# Tuning an antibody against a DUF6471 domain-containing protein

The starting design is an antibody Fv that sits across helices and loops of its target, a DUF6471 domain-containing protein, meeting several basic side chains with acidic ones.

Target: MIVFIMVNIIYIVPLSHRRCKMPNQSDWEAKAANILKSQLKLKGVSYAKLAELIGDKEPNVRNKLSRGKFSAAYLFQCLNSLGVSDLRLG

Starting design: VH: EVKLEESGGGLVQPGGSMKLSCAASGFTFSKFRMNWVRQSPEKGLEWVAEIDSKSYKYAIYYAESVKERFTILRDDSKSSVYLQMNSLRAEDTGIYYCSRDKGDIDDEDDDDTAVWGAGTTVTVSS VL: DIQMTQSPTSLSASVGETVTITCRTSENTDGDLTWYQQKQGKSPQVLVYNADELADGVPSRFSGSGSGTQYSLKINSLQPEDFGTYYCQHDYSLSKTFGGGTKLEIK

In silico complex, binder last:
Amino acid sequence: MIVFIMVNIIYIVPLSHRRCKMPNQSDWEAKAANILKSQLKLKGVSYAKLAELIGDKEPNVRNKLSRGKFSAAYLFQCLNSLGVSDLRLG
Amino acid sequence: EVKLEESGGGLVQPGGSMKLSCAASGFTFSKFRMNWVRQSPEKGLEWVAEIDSKSYKYAIYYAESVKERFTILRDDSKSSVYLQMNSLRAEDTGIYYCSRDKGDIDDEDDDDTAVWGAGTTVTVSS
Amino acid sequence: DIQMTQSPTSLSASVGETVTITCRTSENTDGDLTWYQQKQGKSPQVLVYNADELADGVPSRFSGSGSGTQYSLKINSLQPEDFGTYYCQHDYSLSKTFGGGTKLEIK
Repeated sequence: MIVFIMVNIIYIVPLSHRRCKMPNQSDWEAKAANILKSQLKLKGVSYAKLAELIGDKEPNVRNKLSRGKFSAAYLFQCLNSLGVSDLRLG
Repeated sequence: EVKLEESGGGLVQPGGSMKLSCAASGFTFSKFRMNWVRQSPEKGLEWVAEIDSKSYKYAIYYAESVKERFTILRDDSKSSVYLQMNSLRAEDTGIYYCSRDKGDIDDEDDDDTAVWGAGTTVTVSS
Repeated sequence: DIQMTQSPTSLSASVGETVTITCRTSENTDGDLTWYQQKQGKSPQVLVYNADELADGVPSRFSGSGSGTQYSLKINSLQPEDFGTYYCQHDYSLSKTFGGGTKLEIK
């Protein structure tokens, strides 16, 4: 059972015997990475192409998306380069 | 043990050429990004060139100060990286280090520890 | 290229003191910053990756912090073996720039 807290909607996704808990910092980092990965998938953009668009190297982009430890500014830069003007978080 | 061993340095006149070599052992060389970094009393540590692994199509990057004069090369079959230096200038004088940094990123336990060689000295002097 | 301003250029401190070395970048490097230690006559050795992740085998008295354009390396309870020169390096964008170095002398 995986417990998620979405920005606009709170719901519980049971995954086993876990007690309901608020996501910790690493859970939010994973969500941030997954949101960006989902936008890449939706736009059909590879990590290599994203790196080109933001002026970085593909291994560096992969490292950031793997760690999820990037700033909101980095996220906005990436979303802007993908042409994403709005984002549904729930 | 991860080991990098540079060679090929020496004395060269301005305008000359020189090729440095770096032999690697103790790791899967083809999975790692490789760099040349130089050091001088005037500039301290200065990144020179980078060549990515096969997974990143051997992408190459240069510092502006060496662009169009230096060429980085790698040969995965020999676990080696090279630096061809042309049109050498006095400011190219220094100790040249070979280093590895990022390995190919996946969810497996890759050792991303940076490792540097002992360096080889290049002296550009008339 | 992203400019790296490292301070202080040199410092002298006693065993047991705590020191902080800073690295300021001209543009956001978003935590893609590595700290190195170089001892006399040796090549650099990594201390901290990704601004705040301690490399294997490095004593816990070392710590890194910072984000954006401001980064710090803190050394608690200085030991005699900590003398040497410390460098920061970013790996954000298409180049990798080193700071000018900080020479740490232990009394």

Numbering runs sequentially along each chain. Heavy-chain Glu50 and light-chain Asp91 form salt bridges with target Lys57, while light-chain Asp30 and Asp32 pair with target Lys64, and light-chain Glu53 with target Arg67.

All structures and effects here come from comparing computed models, not from measurement. Each variant is judged against the reference, the best design so far, which changes only where stated.

## 1. Heavy-chain Tyr56→Arg and light-chain Asp91→Ser

Problem: Tyr56 rests against target Glu58, Pro59 and Arg62, while Asp91 bonds to target Lys57 and Asn60. What happens when both change?

Solution: Predicted binding is far weaker, and no reliable pose emerges. The effects of the two replacements cannot be separated.

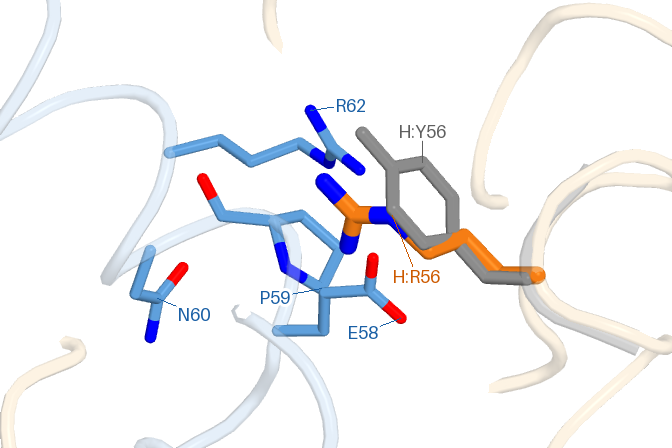
Heavy-chain Tyr56→Arg, old side chain gray and new orange, with target Glu58, Pro59, Asn60 and Arg62 in blue. Dashes in these pictures mark polar contacts in a single prediction; only those that persist from model to model count as bonds in the text.

## 2. Light-chain Asp32→His

Problem: Asp32 pairs with target Lys64 but lies near the like-charged target Asp56. How does histidine fare?

Solution: It is predicted to be severely damaging, leaving the antibody's placement uncertain. The salt bridge probably outweighs any repulsion.

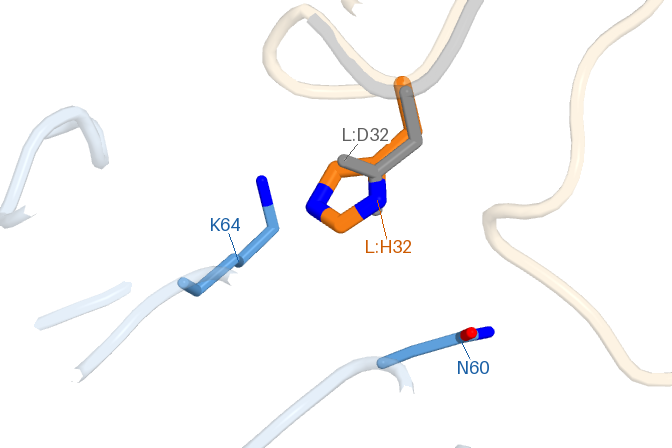
Light-chain Asp32→His with target Asn60 and Lys64.

## 3. Light-chain Asp30→Leu

Problem: Asp30 pairs with target Lys64, hydrogen-bonds to target Ser71 and touches target Tyr74. What does leucine do here?

Solution: This variant is expected to be a much weaker binder, with no dependable pose. Leucine's inability to make those polar side-chain bonds is the likely cause.

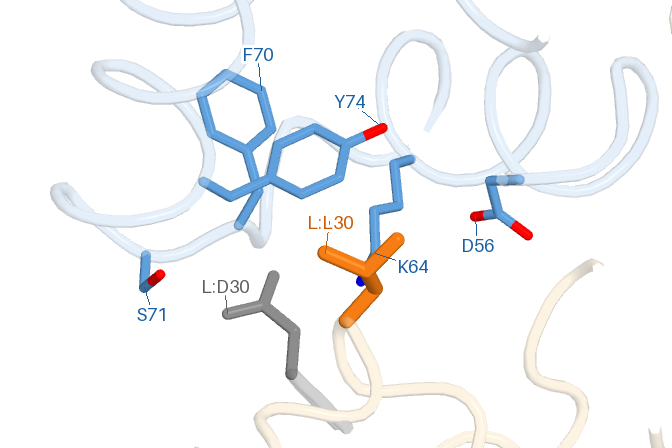
Light-chain Asp30→Leu with target Lys64, Ser71 and Tyr74.

## 4. Heavy-chain Lys102→Arg

Problem: Lys102 lies against target Asn60. Does a different positive side chain matter?

Solution: Predicted binding is stronger, and this becomes the reference. Arg102 has no lasting target contact, so the benefit may be indirect. Heavy-chain Tyr56 gains a hydrogen bond to target Arg62, and heavy-chain Ile105 reaches target Arg67.

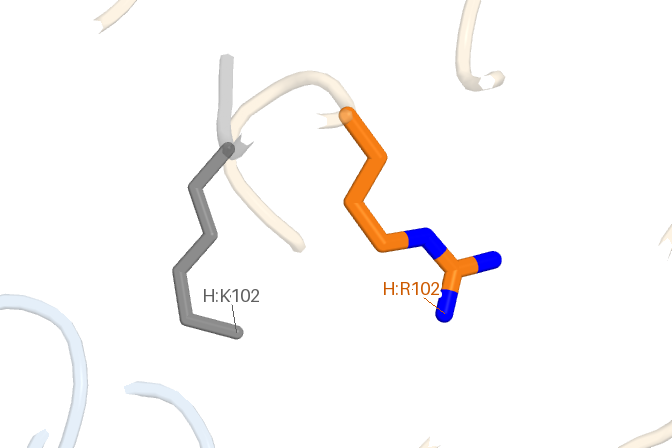
Heavy-chain Lys102→Arg, with no target residue near enough to draw.

## 5. Heavy-chain Glu108→Asp and light-chain Asp91→Ser

Problem: Glu108 has no persistent target partner, whereas Asp91 bonds to target Lys57 and Asn60. What does shortening both do?

Solution: The pair is predicted to be very damaging, and no clear pose forms. Suspicion falls on Ser91, shared with variant 1, though it is never tested alone.

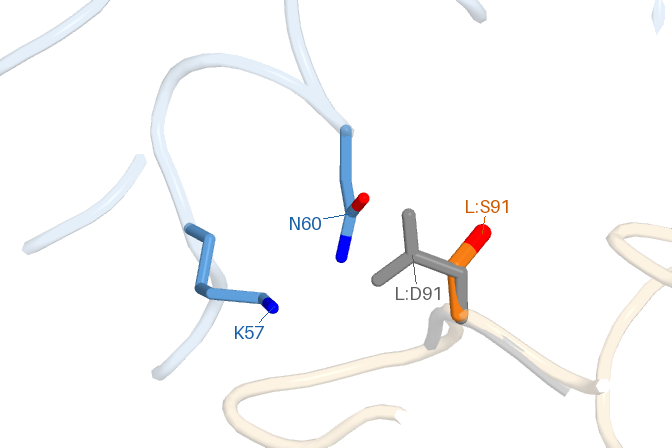
Light-chain Asp91→Ser with target Lys57 and Asn60.

## 6. Heavy-chain Tyr56→Glu

Problem: Tyr56 touches target Glu58 and Pro59 and hydrogen-bonds to target Arg62. How does an acid compare?

Solution: Predicted binding is weaker. Glu56 forms a salt bridge with target Arg62, but in a different pose, suggesting that charge cannot replace the ring's packing.

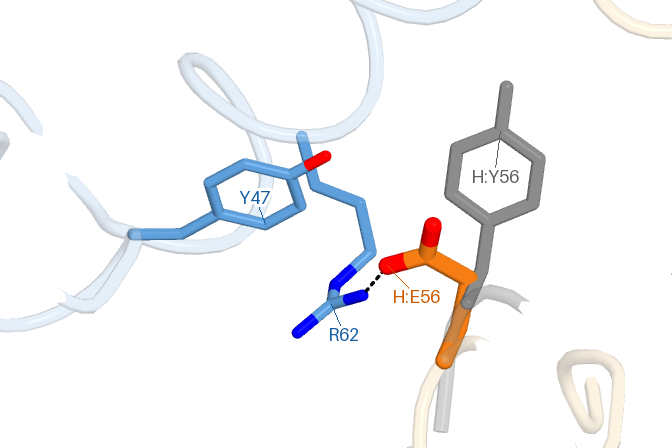
Heavy-chain Tyr56→Glu with target Tyr47 and Arg62.

## 7. Heavy-chain Glu50→Tyr

Problem: Glu50 forms a salt bridge with target Lys57. What if a neutral ring takes its place?

Solution: The variant is expected to be a weaker binder. It docks differently, with Tyr50 just grazing target Pro59. Lost charge pairing or added bulk could be responsible.

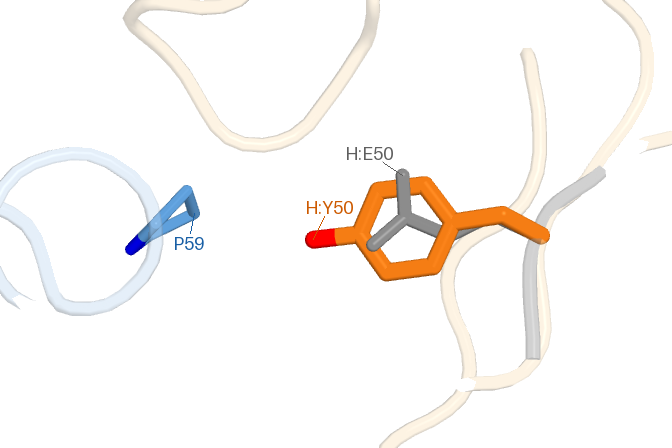
Heavy-chain Glu50→Tyr with target Pro59.

## 8. Heavy-chain Asp52→Leu and light-chain Leu94→Tyr

Problem: Asp52 hardly reaches target Pro59, and Leu94 lies against target Gly55 and Asp56. What comes of replacing both?

Solution: Predicted binding is far stronger, and both enter the reference. Leu52 settles against target Pro59, while Tyr94 keeps the old contacts and adds target Lys57. Fuller packing plausibly helps, though neither replacement can take sole credit.

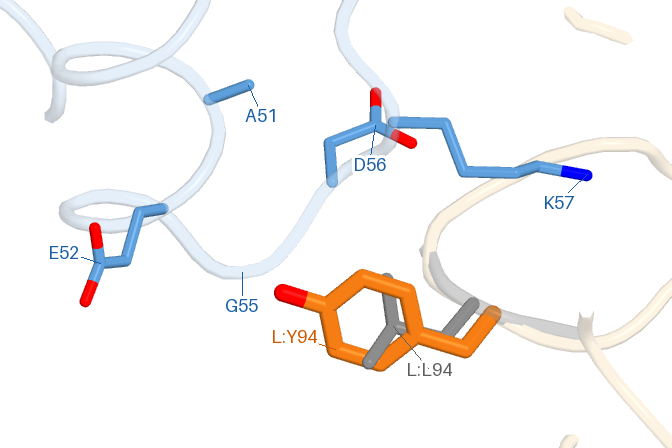
Light-chain Leu94→Tyr with target Gly55, Asp56 and Lys57.

## 9. Heavy-chain Arg33→Met and light-chain Asp91→Asn

Problem: Arg33 contacts target Pro59 and Asn60 near the like-charged target Lys57, which pairs with Asp91. What if both antibody residues turn neutral?

Solution: The pair is predicted to be tolerated, with little change, so the reference stays. Met33 still touches target Pro59, and Asn91 hydrogen-bonds to target Lys57 and Asn60. Removing a repulsion may offset losing a salt bridge.

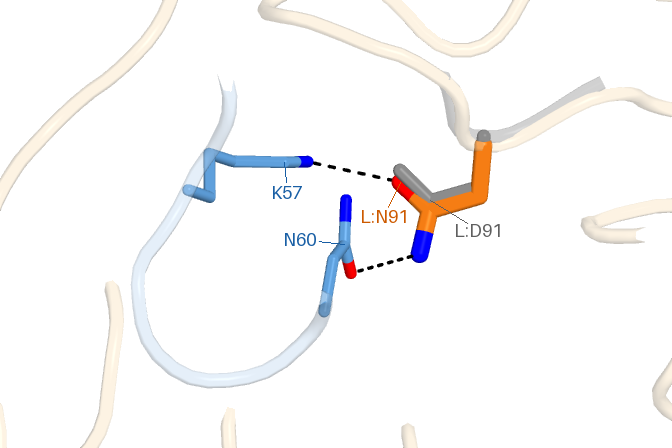
Light-chain Asp91→Asn with target Lys57 and Asn60.

## 10. Light-chain Tyr92→Asn

Problem: Tyr92 leans on target Tyr74. How does a smaller polar residue do?

Solution: It is predicted to be damaging. Asn92 only brushes the target, and light-chain Asp30 loses its bonds to target Lys64. The ring may brace that neighboring network.

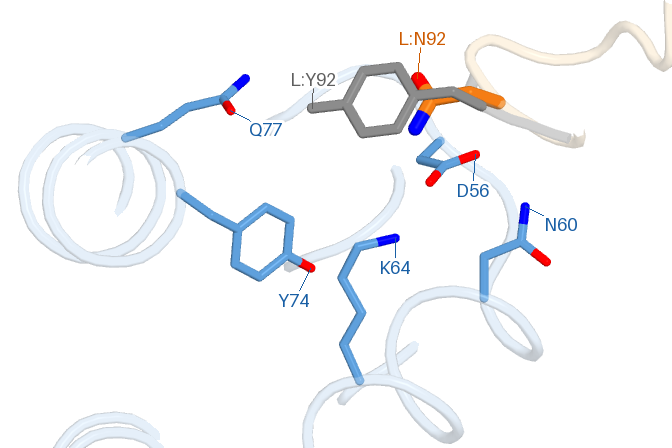
Light-chain Tyr92→Asn with target Asp56, Asn60, Lys64 and Tyr74.

## 11. Heavy-chain Leu52→Asp and Tyr56→Leu

Problem: Both residues touch target Pro59, and Tyr56 also meets target Glu58 and Arg62. What follows from changing them together?

Solution: Predicted binding is much weaker. In a different pose, Asp52 pairs with target Arg62, and Leu56 meets target Tyr47 and Arg62. The lost proline contacts probably help orient the antibody.

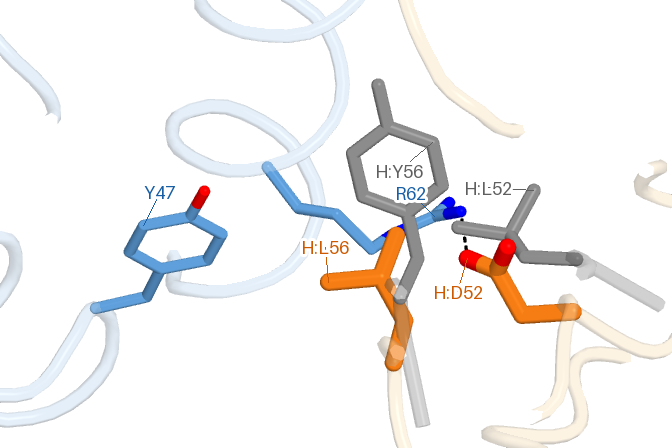
Heavy-chain Leu52→Asp and Tyr56→Leu with target Tyr47 and Arg62.

## 12. Light-chain Tyr92→Gly and Tyr94→Phe

Problem: Tyr92 touches target Tyr74, and Tyr94 spans target Gly55 to Lys57. What does trimming both do?

Solution: This is expected to be a far weaker binder. Gly92 scarcely meets the target, Phe94 misses target Lys57, and light-chain Asp30 again loses its bonds to target Lys64. That echoes variant 10, although either replacement may contribute.

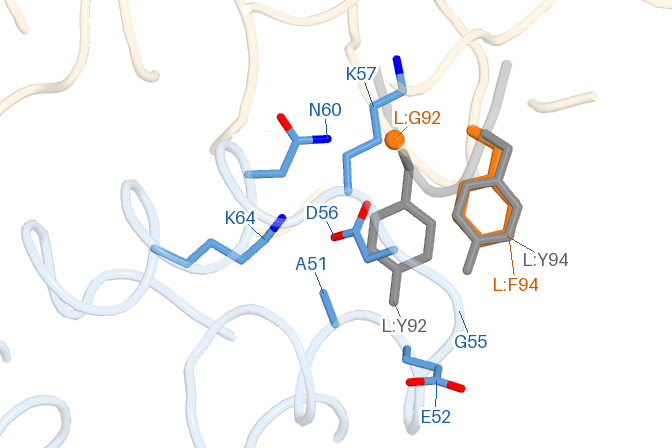
Light-chain Tyr92→Gly and Tyr94→Phe with target Gly55, Asp56, Lys57 and Asn60.

## 13. Heavy-chain Tyr56→Phe

Problem: Tyr56 hydrogen-bonds to target Arg62 while resting on target Glu58 and Pro59. Does its hydroxyl matter?

Solution: Removing it is predicted to be highly damaging. The antibody repositions, putting Phe56 against target Tyr47, Arg62, Leu65 and Ser66. The hydroxyl seems to help select the pose.

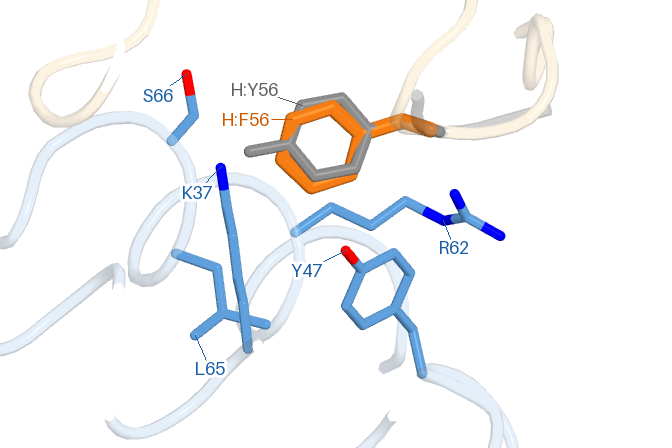
Heavy-chain Tyr56→Phe with target Tyr47, Arg62, Leu65 and Ser66.

## 14. Light-chain Asp52→Asn

Problem: This aspartate only skims target Arg67. What does neutralizing it change?

Solution: Predicted binding is weaker. The pose shifts, Asn52 holds no stable contact, and light-chain Asn50 loses target Arg67. Longer-range attraction to that arginine may be what the acid supplies.

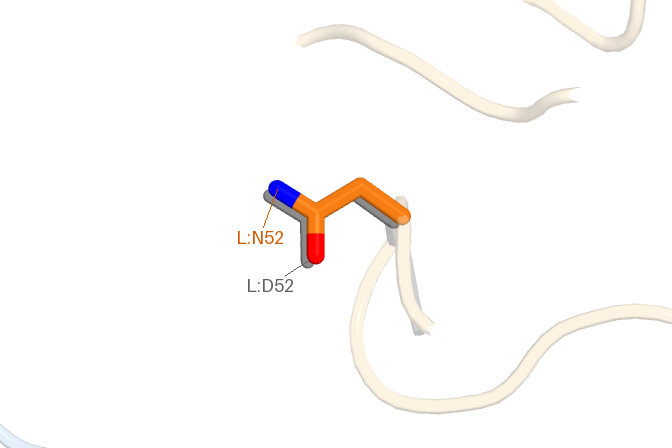
Light-chain Asp52→Asn, with no target residue near enough to draw.

## 15. Light-chain Asn50→Tyr

Problem: Asn50 sits against target Arg67. How does an aromatic ring compare?

Solution: The replacement is predicted to be advantageous and joins the reference. Tyr50 keeps the contact, perhaps offering arginine a broader surface. Heavy-chain Asp104 also gains a salt bridge to target Arg62, and heavy-chain Ile105 engages target Asn63.

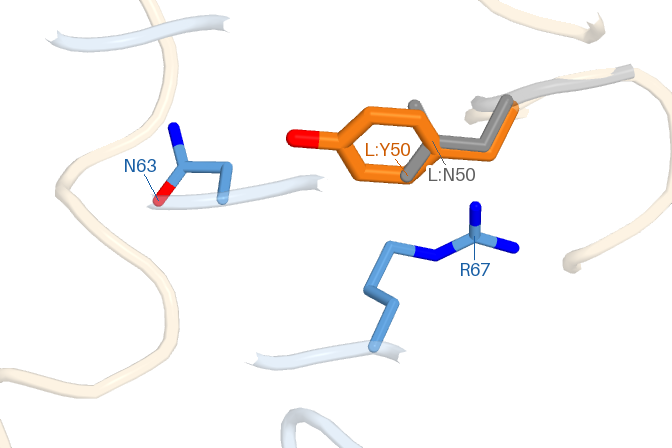
Light-chain Asn50→Tyr with target Asn63 and Arg67.

## 16. Heavy-chain Leu52→Glu and Asp107→Ser

Problem: Leu52 covers target Pro59, and Asp107 makes a backbone hydrogen bond to target Lys21. What if one gains a charge as the other loses one?

Solution: Predicted binding is far weaker. Glu52 still touches the proline, but Ser107 disengages and heavy-chain Asp104 loses its salt bridge. Charge against a nonpolar ring, a loosened loop, or both could explain it.

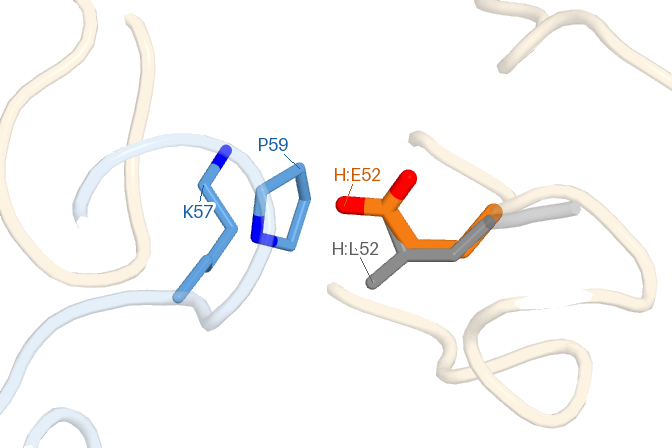
Heavy-chain Leu52→Glu with target Lys57 and Pro59.

## 17. Heavy-chain Leu52→Phe

Problem: Leu52 makes a nonpolar contact with target Pro59. What about a larger hydrophobic residue?

Solution: The variant is expected to be a much weaker binder. Phe52 touches target Lys57 and Pro59, but heavy-chain Arg33 loses target Pro59 and Asn60, and heavy-chain Asp104 loses its salt bridge. Crowding is a likely cause.

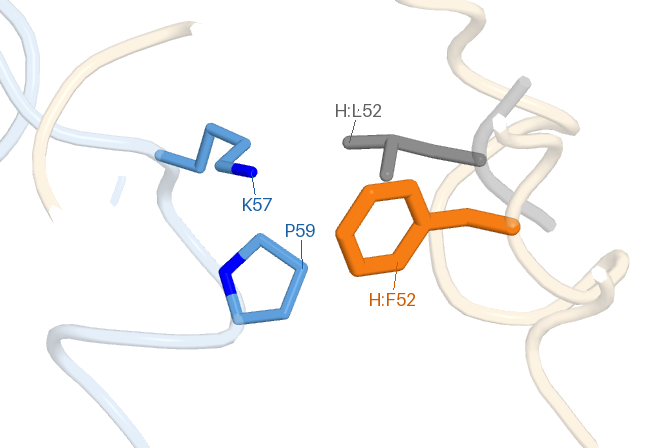
Heavy-chain Leu52→Phe with target Lys57 and Pro59.

## What this target wants

The best design is variant 15, carrying heavy-chain Asp52→Leu and Lys102→Arg with light-chain Asn50→Tyr and Leu94→Tyr. Its interface is modelled with confidence, and predicted binding is far stronger than at the start.

Final design: VH: EVKLEESGGGLVQPGGSMKLSCAASGFTFSKFRMNWVRQSPEKGLEWVAEILSKSYKYAIYYAESVKERFTILRDDSKSSVYLQMNSLRAEDTGIYYCSRDRGDIDDEDDDDTAVWGAGTTVTVSS VL: DIQMTQSPTSLSASVGETVTITCRTSENTDGDLTWYQQKQGKSPQVLVYYADELADGVPSRFSGSGSGTQYSLKINSLQPEDFGTYYCQHDYSYSKTFGGGTKLEIK

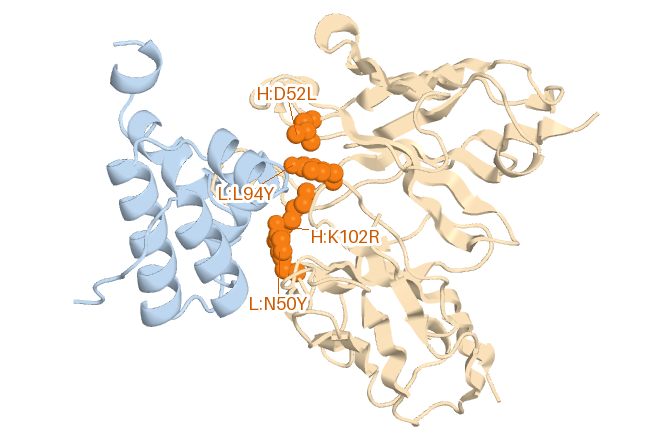
The final complex, target pale blue and antibody pale orange, with changed side chains as orange spheres.

The predictions favor acids facing the target's basic residues: light-chain Asp30 and Asp32 at target Lys64, heavy-chain Glu50 at target Lys57, and light-chain Asp52 near target Arg67. Light-chain position 91 suits aspartate, or asparagine alongside heavy-chain Met33, while both variants with serine there fare poorly.

Around these charges, the models prefer leucine at heavy-chain 52 against target Pro59, and tyrosines at heavy-chain 56 and light-chain 50, 92 and 94, though the last is only tested in pairs. Arginine is favored at heavy-chain 102 despite lacking a stable contact. The changes to avoid are removing the acids that face target Lys64, shrinking light-chain Tyr92, putting a bulky ring at heavy-chain 52, and taking even the hydroxyl from heavy-chain Tyr56.